Engineer: The target is a DUF6894 domain-containing protein from an unclassified Bradyrhizobium.

Target sequence: MPRYSFHLNRNDKAALDIAGLTFLDHQAAWEEATMACGEMIRTIDGHLQPGAGWRMEVTDEAGKLIYRLRFIAESFE

Starting antibody Fv, each chain numbered sequentially: VH: EVKLLESGPGLVAPSESLSITCTISGFSHRLYGASWIRQPPGKGLEWLGVIWAEEKTNFNSLFKSRLSITRDNSKSQVFLEMDSLQTDDTAMYYCAKHLGNKIMQYWGQGTSVTVSS VL: EIVMTQSPKFMSTSIGDRVNITCKATQNVEEFVTWYQQKPGQSPQALIFLADDRFTGVPARFTGSGSGTDFTLTINNVKSEDLADYFCLQNYNGIGTFGSGTKLEIK

This is the structural model for those sequences.
């Protein structure tokens, strides 16, 4: 089964960096990354502040980016 | 909500081994690490070791020769084994969950271990 | 091993005061510091992660600051329920280490 790496950053702060986990396919890895992002968002006390951004990236064994999830907050006055 | 529950023997005789199970619930992914921490009575926290999502382990060098940490992802369980206990190993033993490898938010209630004959 | 030197060891304060608790690391740990509160008879509860981010449910009067080697937990408008021990943790690279703790009492 293929291996994937997972990297989660908040404004360049590394929150998660996990390499070489085995999953059935790309979709299984994407679903796992999405669930971890859900936990991350719940961990922050509603404080996805305007200008802040989060990025989860999933790569294959060759280091090719296959999935990216971004959370962006904007305020409008 | 994420919850952790430690289950251990309570009382251990000197020179015997300790086994504790941490059962973690309230989430549905594998991208987590788990740490074992202890707190002797009236003292601070001592980090014993961690097992990461990749199943690699790191141990506090003071305890490394006596520790083993394993995990069962199908049951969301993490296991601590500690050998050759002495009375100064008496403590509250906690497990804690990391999101990935940096964010350690959730702790169990702890399990008390007393080392006495 | 990275040592976290926490101060003060003990602090007595009044309701409404502002309290600062510091941790100093023996080497650069970037922003990988977490702060915990431990009330009497309880397990630790997480307050701040990545030096300055509050965990969900933590009151806004708790703030964290710092990076590199010097870190501060600030409690604004101290309340009676803040009576606890407070600990920092660095987990920069593999094995983490805790500060020795600060006992906060409310007079």
């Amino acid at each position: 089964m293929p291996r994937y790496s997972f990297h989660l950053n908040r404004n360049d702060k590394a929150a998660l960096d996990i390499a070489g986990l085995t999953f059935l396919d790309h979709q299984a890895a994407w679903e796992e990354a999405t669930m971890a992002c859900g936990e991350m968002i719940r961990t922050i006390d509603g404080h996805l502040q305007p200008g802040a951004g989060w990025r989860m990236e999933v790569t294959d064994e060759a280091g090719k980016l296959i999935y990216r999830l971004r959370f962006i907050a904007e305020s409008f006055e | 909500e994420v919850k952790l529950l430690e289950s251990g023997p309570g009382l251990v005789a000197p020179s015997e081994s300790l086994s504790i199970t941490c059962t973690i619930s309230g989430f549905s992914h594998r991208l987590y690490g788990a740490s074992w921490i202890r707190q002797p009575p009236g003292k601070g926290l001592e980090w014993l070791g961690v097992i990461w999502a990749e199943e690699k382990t790191n141990f506090n060098s003071l305890f490394k020769s006596r520790l083993s940490i394993t995990r069962d992802n199908s049951k969301s369980q993490v296991f601590l084994e500690m050998d050759s206990l002495q009375t100064d190993d008496t403590a509250m033993y906690y497990c804690a969950k990391h999101l990935g490898n940096k964010i350690m938010q959730y702790w169990g209630q702890g399990t008390s271990v007393t080392v006495s004959s | 091993e990275i040592v976290m030197t926490q101060s003060p060891k003990f602090m007595s304060t009044s309701i409404g005061d502002r309290v600062n608790i510091t941790c100093k690391a023996t080497q650069n740990v970037e922003e990988f510091v977490t702060w915990y509160q431990q009330k009497p008879g309880q397990s630790p509860q997480a307050l701040i992660f990545l030096a300055d981010d509050r965990f969900t449910g933590v009151p806004a009067r708790f703030t964290g600051s710092g990076s590199g080697t010097d870190f501060t937990l600030t409690i604004n408008n101290v309340k009676s329920e803040d009576l606890a021990d407070y600990f920092c943790l660095q987990n920069y690279n593999g094995i983490g280490t805790f500060g020795s703790g600060t006992k906060l009492e409310i007079k």

Analyst: Every structure and binding outcome here is computed rather than measured.

Engineer: Is binding preserved, improved or reduced following heavy-chain E54W and light-chain F55D?

Analyst: Greatly reduced, in the prediction. Heavy-chain E54 originally rests against target I18 and L21, while light-chain F55 grazes target T43. The mutant cannot be placed reliably, so the cause is unclear.

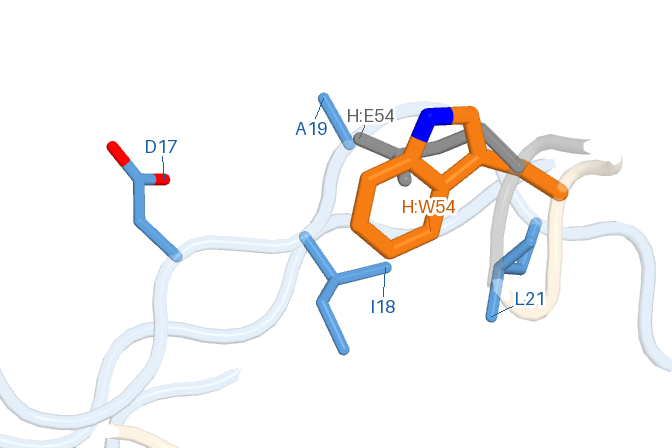
Heavy-chain E54W is overlaid on the earlier pose, old side chain gray, new one orange, and target I18 and L21 blue. Only one of the repeated predictions is pictured each time, with dashes for its possible hydrogen bonds; only those that persist from model to model count as bonds in the text.

Engineer: Do heavy-chain F27L and Y32K with light-chain L50I and D53P hurt or help?

Analyst: They hurt predicted binding badly, leaving no dependable pose. In the baseline, light-chain L50 contacts target K13 and light-chain D53 forms a salt bridge with target R10. Proline cannot supply that charge, which may contribute.

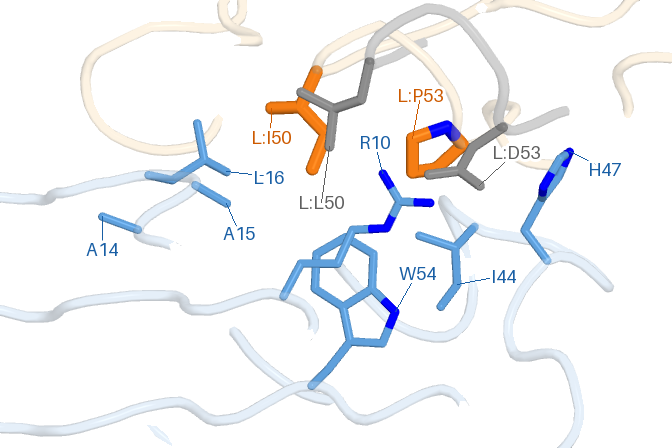
Light-chain D53P and L50I appear with target R10, A14 and W54.

Engineer: Is heavy-chain G100F a stronger binder, a weaker binder or no change?

Analyst: A stronger predicted binder, and the new baseline. This CDR-H3 glycine only brushes target A15 and L16, whereas phenylalanine reaches target F6, L8, L16, D17, I18 and M56. Covering that largely hydrophobic patch apparently outweighs light-chain L50 losing target K13.

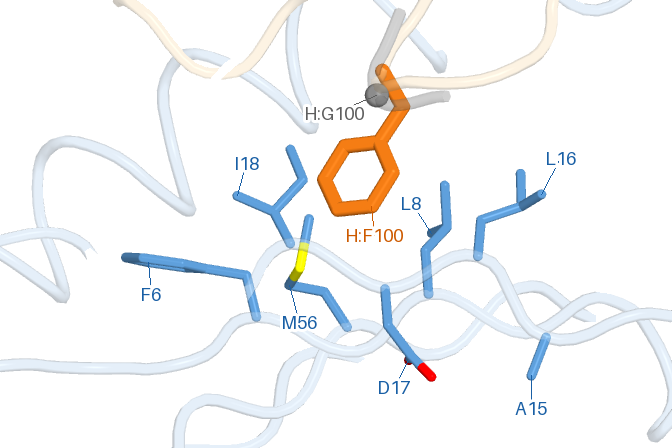
Heavy-chain G100F is shown with target F6, L8, L16, I18 and M56.

Engineer: What's heavy-chain F100V likely to do to binding?

Analyst: The prediction is that it diminishes it. Valine contacts just target L8 and A15. It is hydrophobic too, but probably too short to span the patch the ring covers.

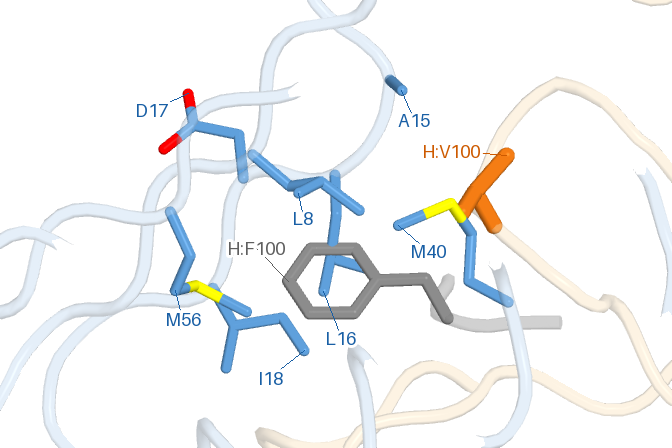
Heavy-chain F100V appears with target L8, A15 and M56.

Engineer: How does binding fare following heavy-chain H29L and light-chain D53E?

Analyst: It is predicted to fall sharply. Heavy-chain H29 lies along target helix residues E32, M35 and A36 and hydrogen-bonds to target E39; leucine makes no lasting contact. Light-chain E53 keeps the bridge to target R10, so suspicion falls on the leucine.

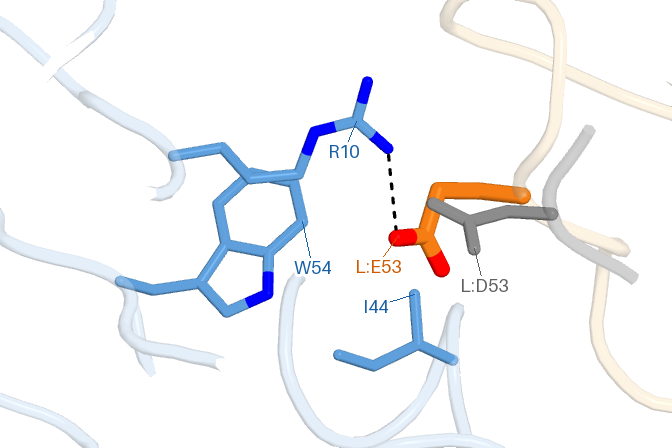
Light-chain D53E is shown with target R10 and W54.

Engineer: Say whether heavy-chain L31M and I103P with light-chain D53N and F55I hurt or help.

Analyst: They hurt modelled binding severely. Heavy-chain M31 retains leucine's contacts, but neutral light-chain N53 loses the bridge to target R10, and heavy-chain F100 leaves target F6 and D17. Proline may also distort CDR-H3.

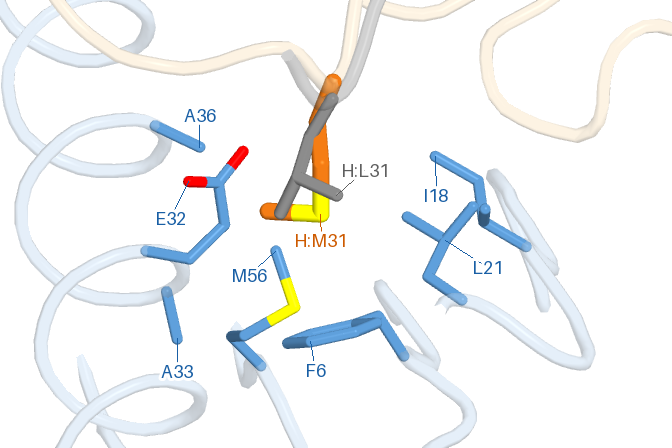
Heavy-chain L31M appears with target F6, I18 and L21.

Engineer: Sort heavy-chain H29R and L99F with light-chain D53E and R54N: stronger, weaker or unchanged?

Analyst: Stronger, as computed, and all four enter the baseline. Heavy-chain L99 contacts target E39, M40 and T43; phenylalanine gives up T43 but adds target L8, L16, A36 and I44. A second ring against this hydrophobic surface plausibly helps, though nothing isolates it. Heavy-chain R29 only skims target E32, and light-chain E53 keeps its salt bridge.

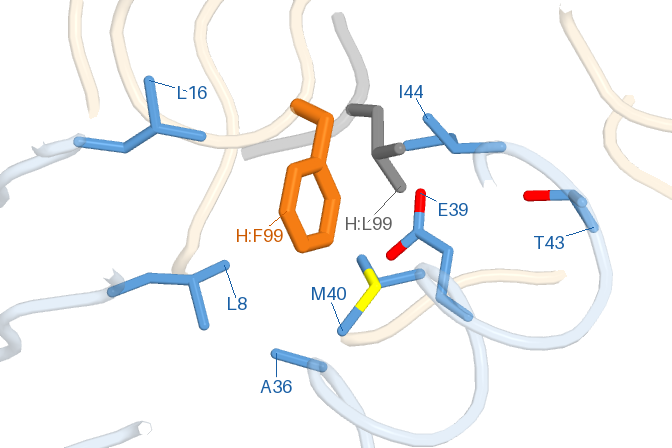
Heavy-chain L99F is shown with target L8, L16, M40 and I44.

Engineer: What are heavy-chain R30Q, N101L and I103T with light-chain F55D likely to do?

Analyst: Greatly diminish predicted binding. In the baseline, heavy-chain R30 hydrogen-bonds to the target T22 backbone, while heavy-chain I103 and light-chain F55 both meet target I44. Polar threonine and aspartate may suit that isoleucine poorly, but there is no trustworthy pose to check.

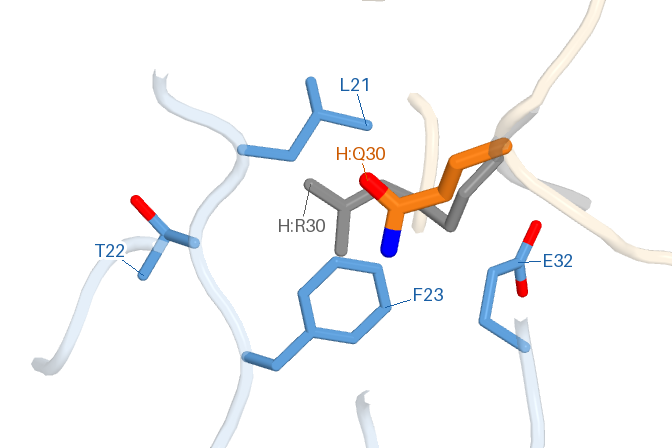
Heavy-chain R30Q appears with target T22, F23 and E32.

Engineer: Is binding preserved, improved or reduced following heavy-chain E54I and F99Q with light-chain N54Y and F55E?

Analyst: Much reduced in the model, with the placement uncertain. The rings at heavy-chain 99 and light-chain 55, both against target I44, become polar side chains, which probably sacrifices hydrophobic packing.

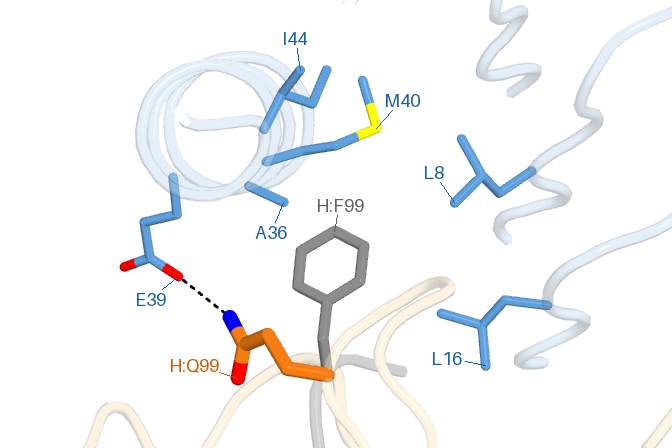
Heavy-chain F99Q is shown with target L8, M40 and I44.

Engineer: Do heavy-chain S28R, F100L and Y106W with light-chain F55L help or hurt?

Analyst: They are predicted to hurt greatly. They remove the heavy-chain serine that hydrogen-bonds to target E32 and shrink two interface rings to leucine. Without a credible pose, the blame cannot be divided.

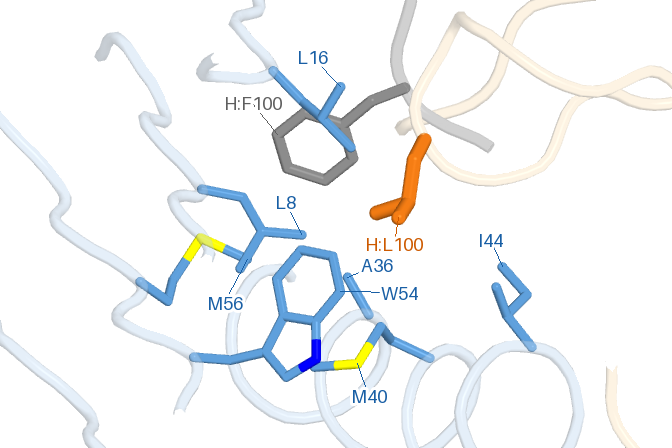
Heavy-chain F100L is overlaid on the earlier pose with target L8, L16 and M56.

Engineer: Stronger, weaker or unchanged with heavy-chain R30K and F99L plus light-chain E30K and N54R?

Analyst: A far weaker predicted binder. Heavy-chain L99 retreats to target E39, M40 and T43. Heavy-chain K30 keeps the charge but loses the bond to target T22, suggesting arginine's shape matters. Light-chain R54 gains a hydrogen bond to target H47, apparently too little to compensate.

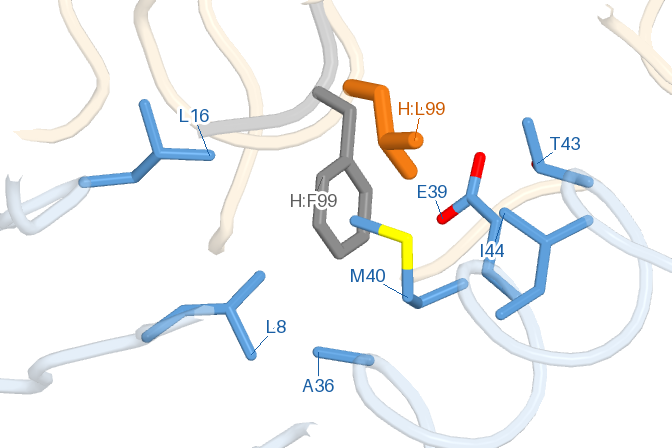
Heavy-chain F99L appears with target E39, M40 and T43.

Engineer: What's heavy-chain S28I with light-chain D52L likely to do?

Analyst: Enhance binding, by the prediction, so both join the baseline. The heavy-chain serine's hydrogen bond to target E32 and the light-chain aspartate's bridge to target K13 vanish, and neither newcomer holds a contact. The benefit may be indirect: heavy-chain R29 settles against target E32, and light-chain F49 and L50 against target W54 and R10, respectively.

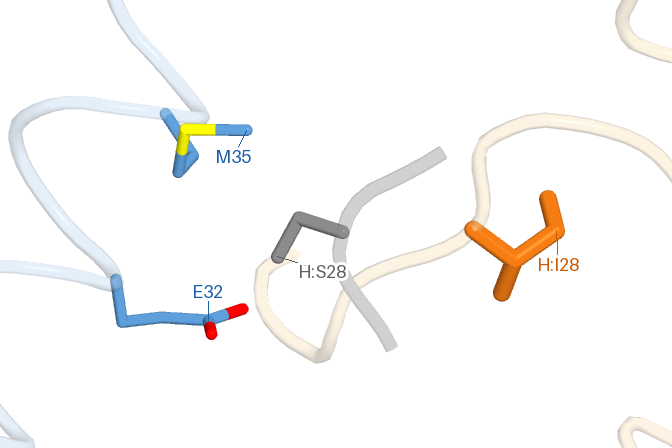
Heavy-chain S28I is shown with target E32 and M35.

Engineer: What becomes of binding following heavy-chain A53F, K102R and Y106K with light-chain L50V?

Analyst: It is expected to drop steeply. Heavy-chain A53 fits against target I18 and L21, whereas phenylalanine, perhaps too bulky, loses both. Heavy-chain R102 gains a salt bridge to target D17, but heavy-chain F99 loses target L8, A36 and I44.

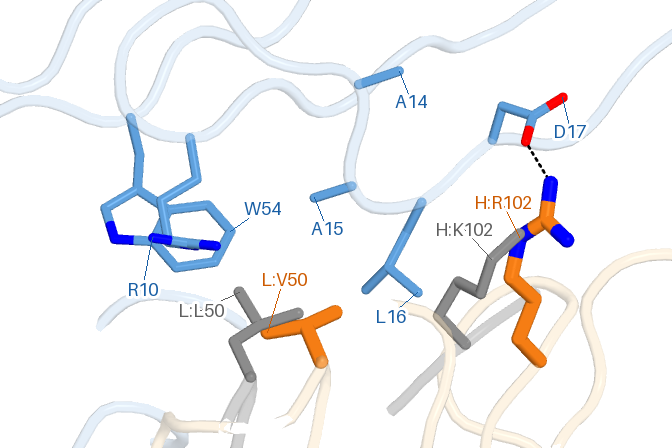
Light-chain L50V and heavy-chain K102R appear with target A15, L16 and D17.

Engineer: Does heavy-chain I103Y hurt or help?

Analyst: It hurts predicted binding badly. Isoleucine nestles against target L16 and I44, while tyrosine merely grazes target T43, and heavy-chain F99 loses target A36 and I44. The larger, more polar side chain probably fits poorly and unsettles its neighbours.

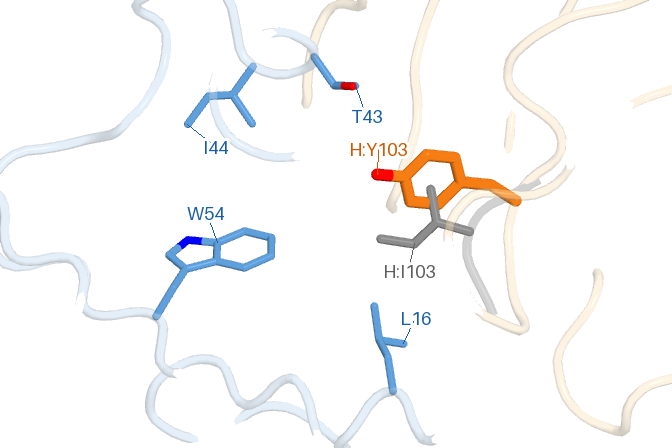
Heavy-chain I103Y is shown with target L16, T43 and I44.

Engineer: Which bin takes heavy-chain R30V with light-chain F49W: stronger, weaker or no change?

Analyst: Far weaker, as modelled. Heavy-chain V30 loses arginine's bond to target T22 and its packing against target E32. Light-chain W49, in the framework, keeps phenylalanine's contacts and adds a hydrogen bond to the target I44 backbone. Valine is the likelier culprit, though these modest changes hardly explain the size of the drop.

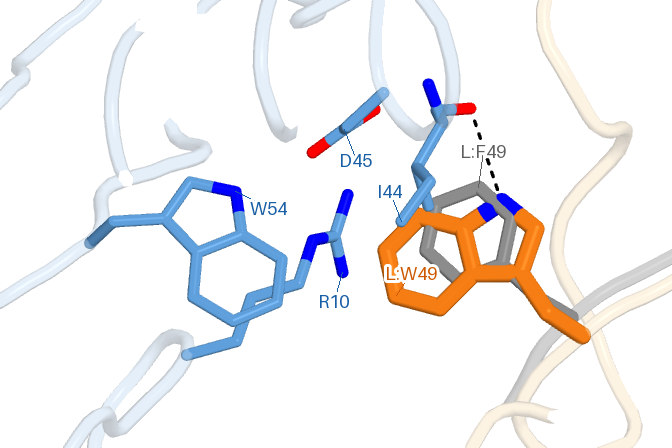
Light-chain F49W appears with target I44, D45 and W54.

Engineer: What's heavy-chain L31F with light-chain F32N, E53D and N54R likely to do?

Analyst: Sharply diminish computed binding. The pose shifts, heavy-chain 31 trades target F6 and I18 for L21 and F23, and heavy-chain R30 loses target T22 and F23. The ring may be too broad for leucine's place, though the other replacements could contribute.

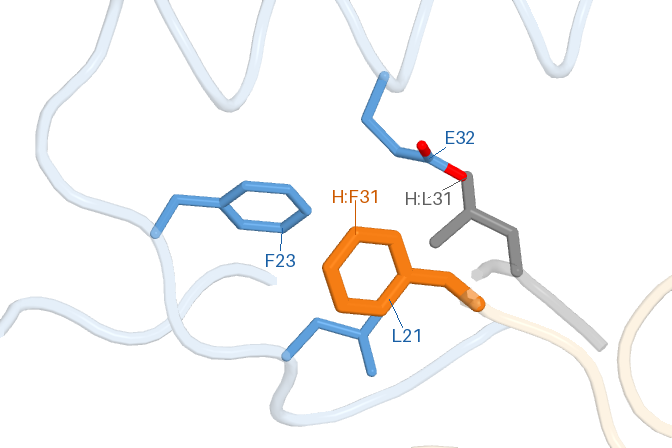
Heavy-chain L31F is shown with target L21, F23 and E32, the old binder overlaid on the new pose.

Engineer: Which design is best overall?

Analyst: The one carrying heavy-chain S28I, H29R, L99F and G100F with light-chain D52L, D53E and R54N. It is predicted to bind far better than the start, with a confidently modelled interface.

Its sequence: VH: EVKLLESGPGLVAPSESLSITCTISGFIRRLYGASWIRQPPGKGLEWLGVIWAEEKTNFNSLFKSRLSITRDNSKSQVFLEMDSLQTDDTAMYYCAKHFFNKIMQYWGQGTSVTVSS VL: EIVMTQSPKFMSTSIGDRVNITCKATQNVEEFVTWYQQKPGQSPQALIFLALENFTGVPARFTGSGSGTDFTLTINNVKSEDLADYFCLQNYNGIGTFGSGTKLEIK

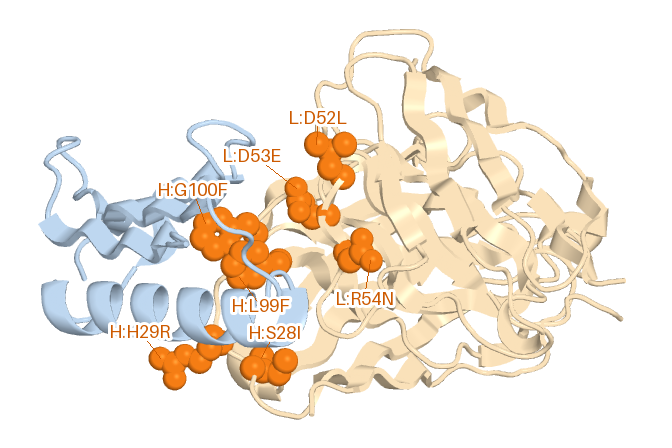
The final complex shows the target pale blue, the binder pale orange and the changed side chains as orange spheres.

Engineer: What does this target want from a binder?

Analyst: The predictions favor a hydrophobic CDR-H3: heavy-chain F100 against target F6, L8, I18 and M56, with heavy-chain F99 and I103 against target L16 and I44. Single replacements support phenylalanine over glycine or valine at 100, and isoleucine over tyrosine at 103.

Combined replacements give more tentative support to the surroundings: heavy-chain R30 bonding to the target T22 backbone, heavy-chain L31 and small A53 against target I18, an acid at light-chain 53 for target R10, and light-chain F55 against target I44. The predictions argue against shrinking the central rings, putting polar groups on the hydrophobic patch, or adding bulk where a smaller side chain already fits.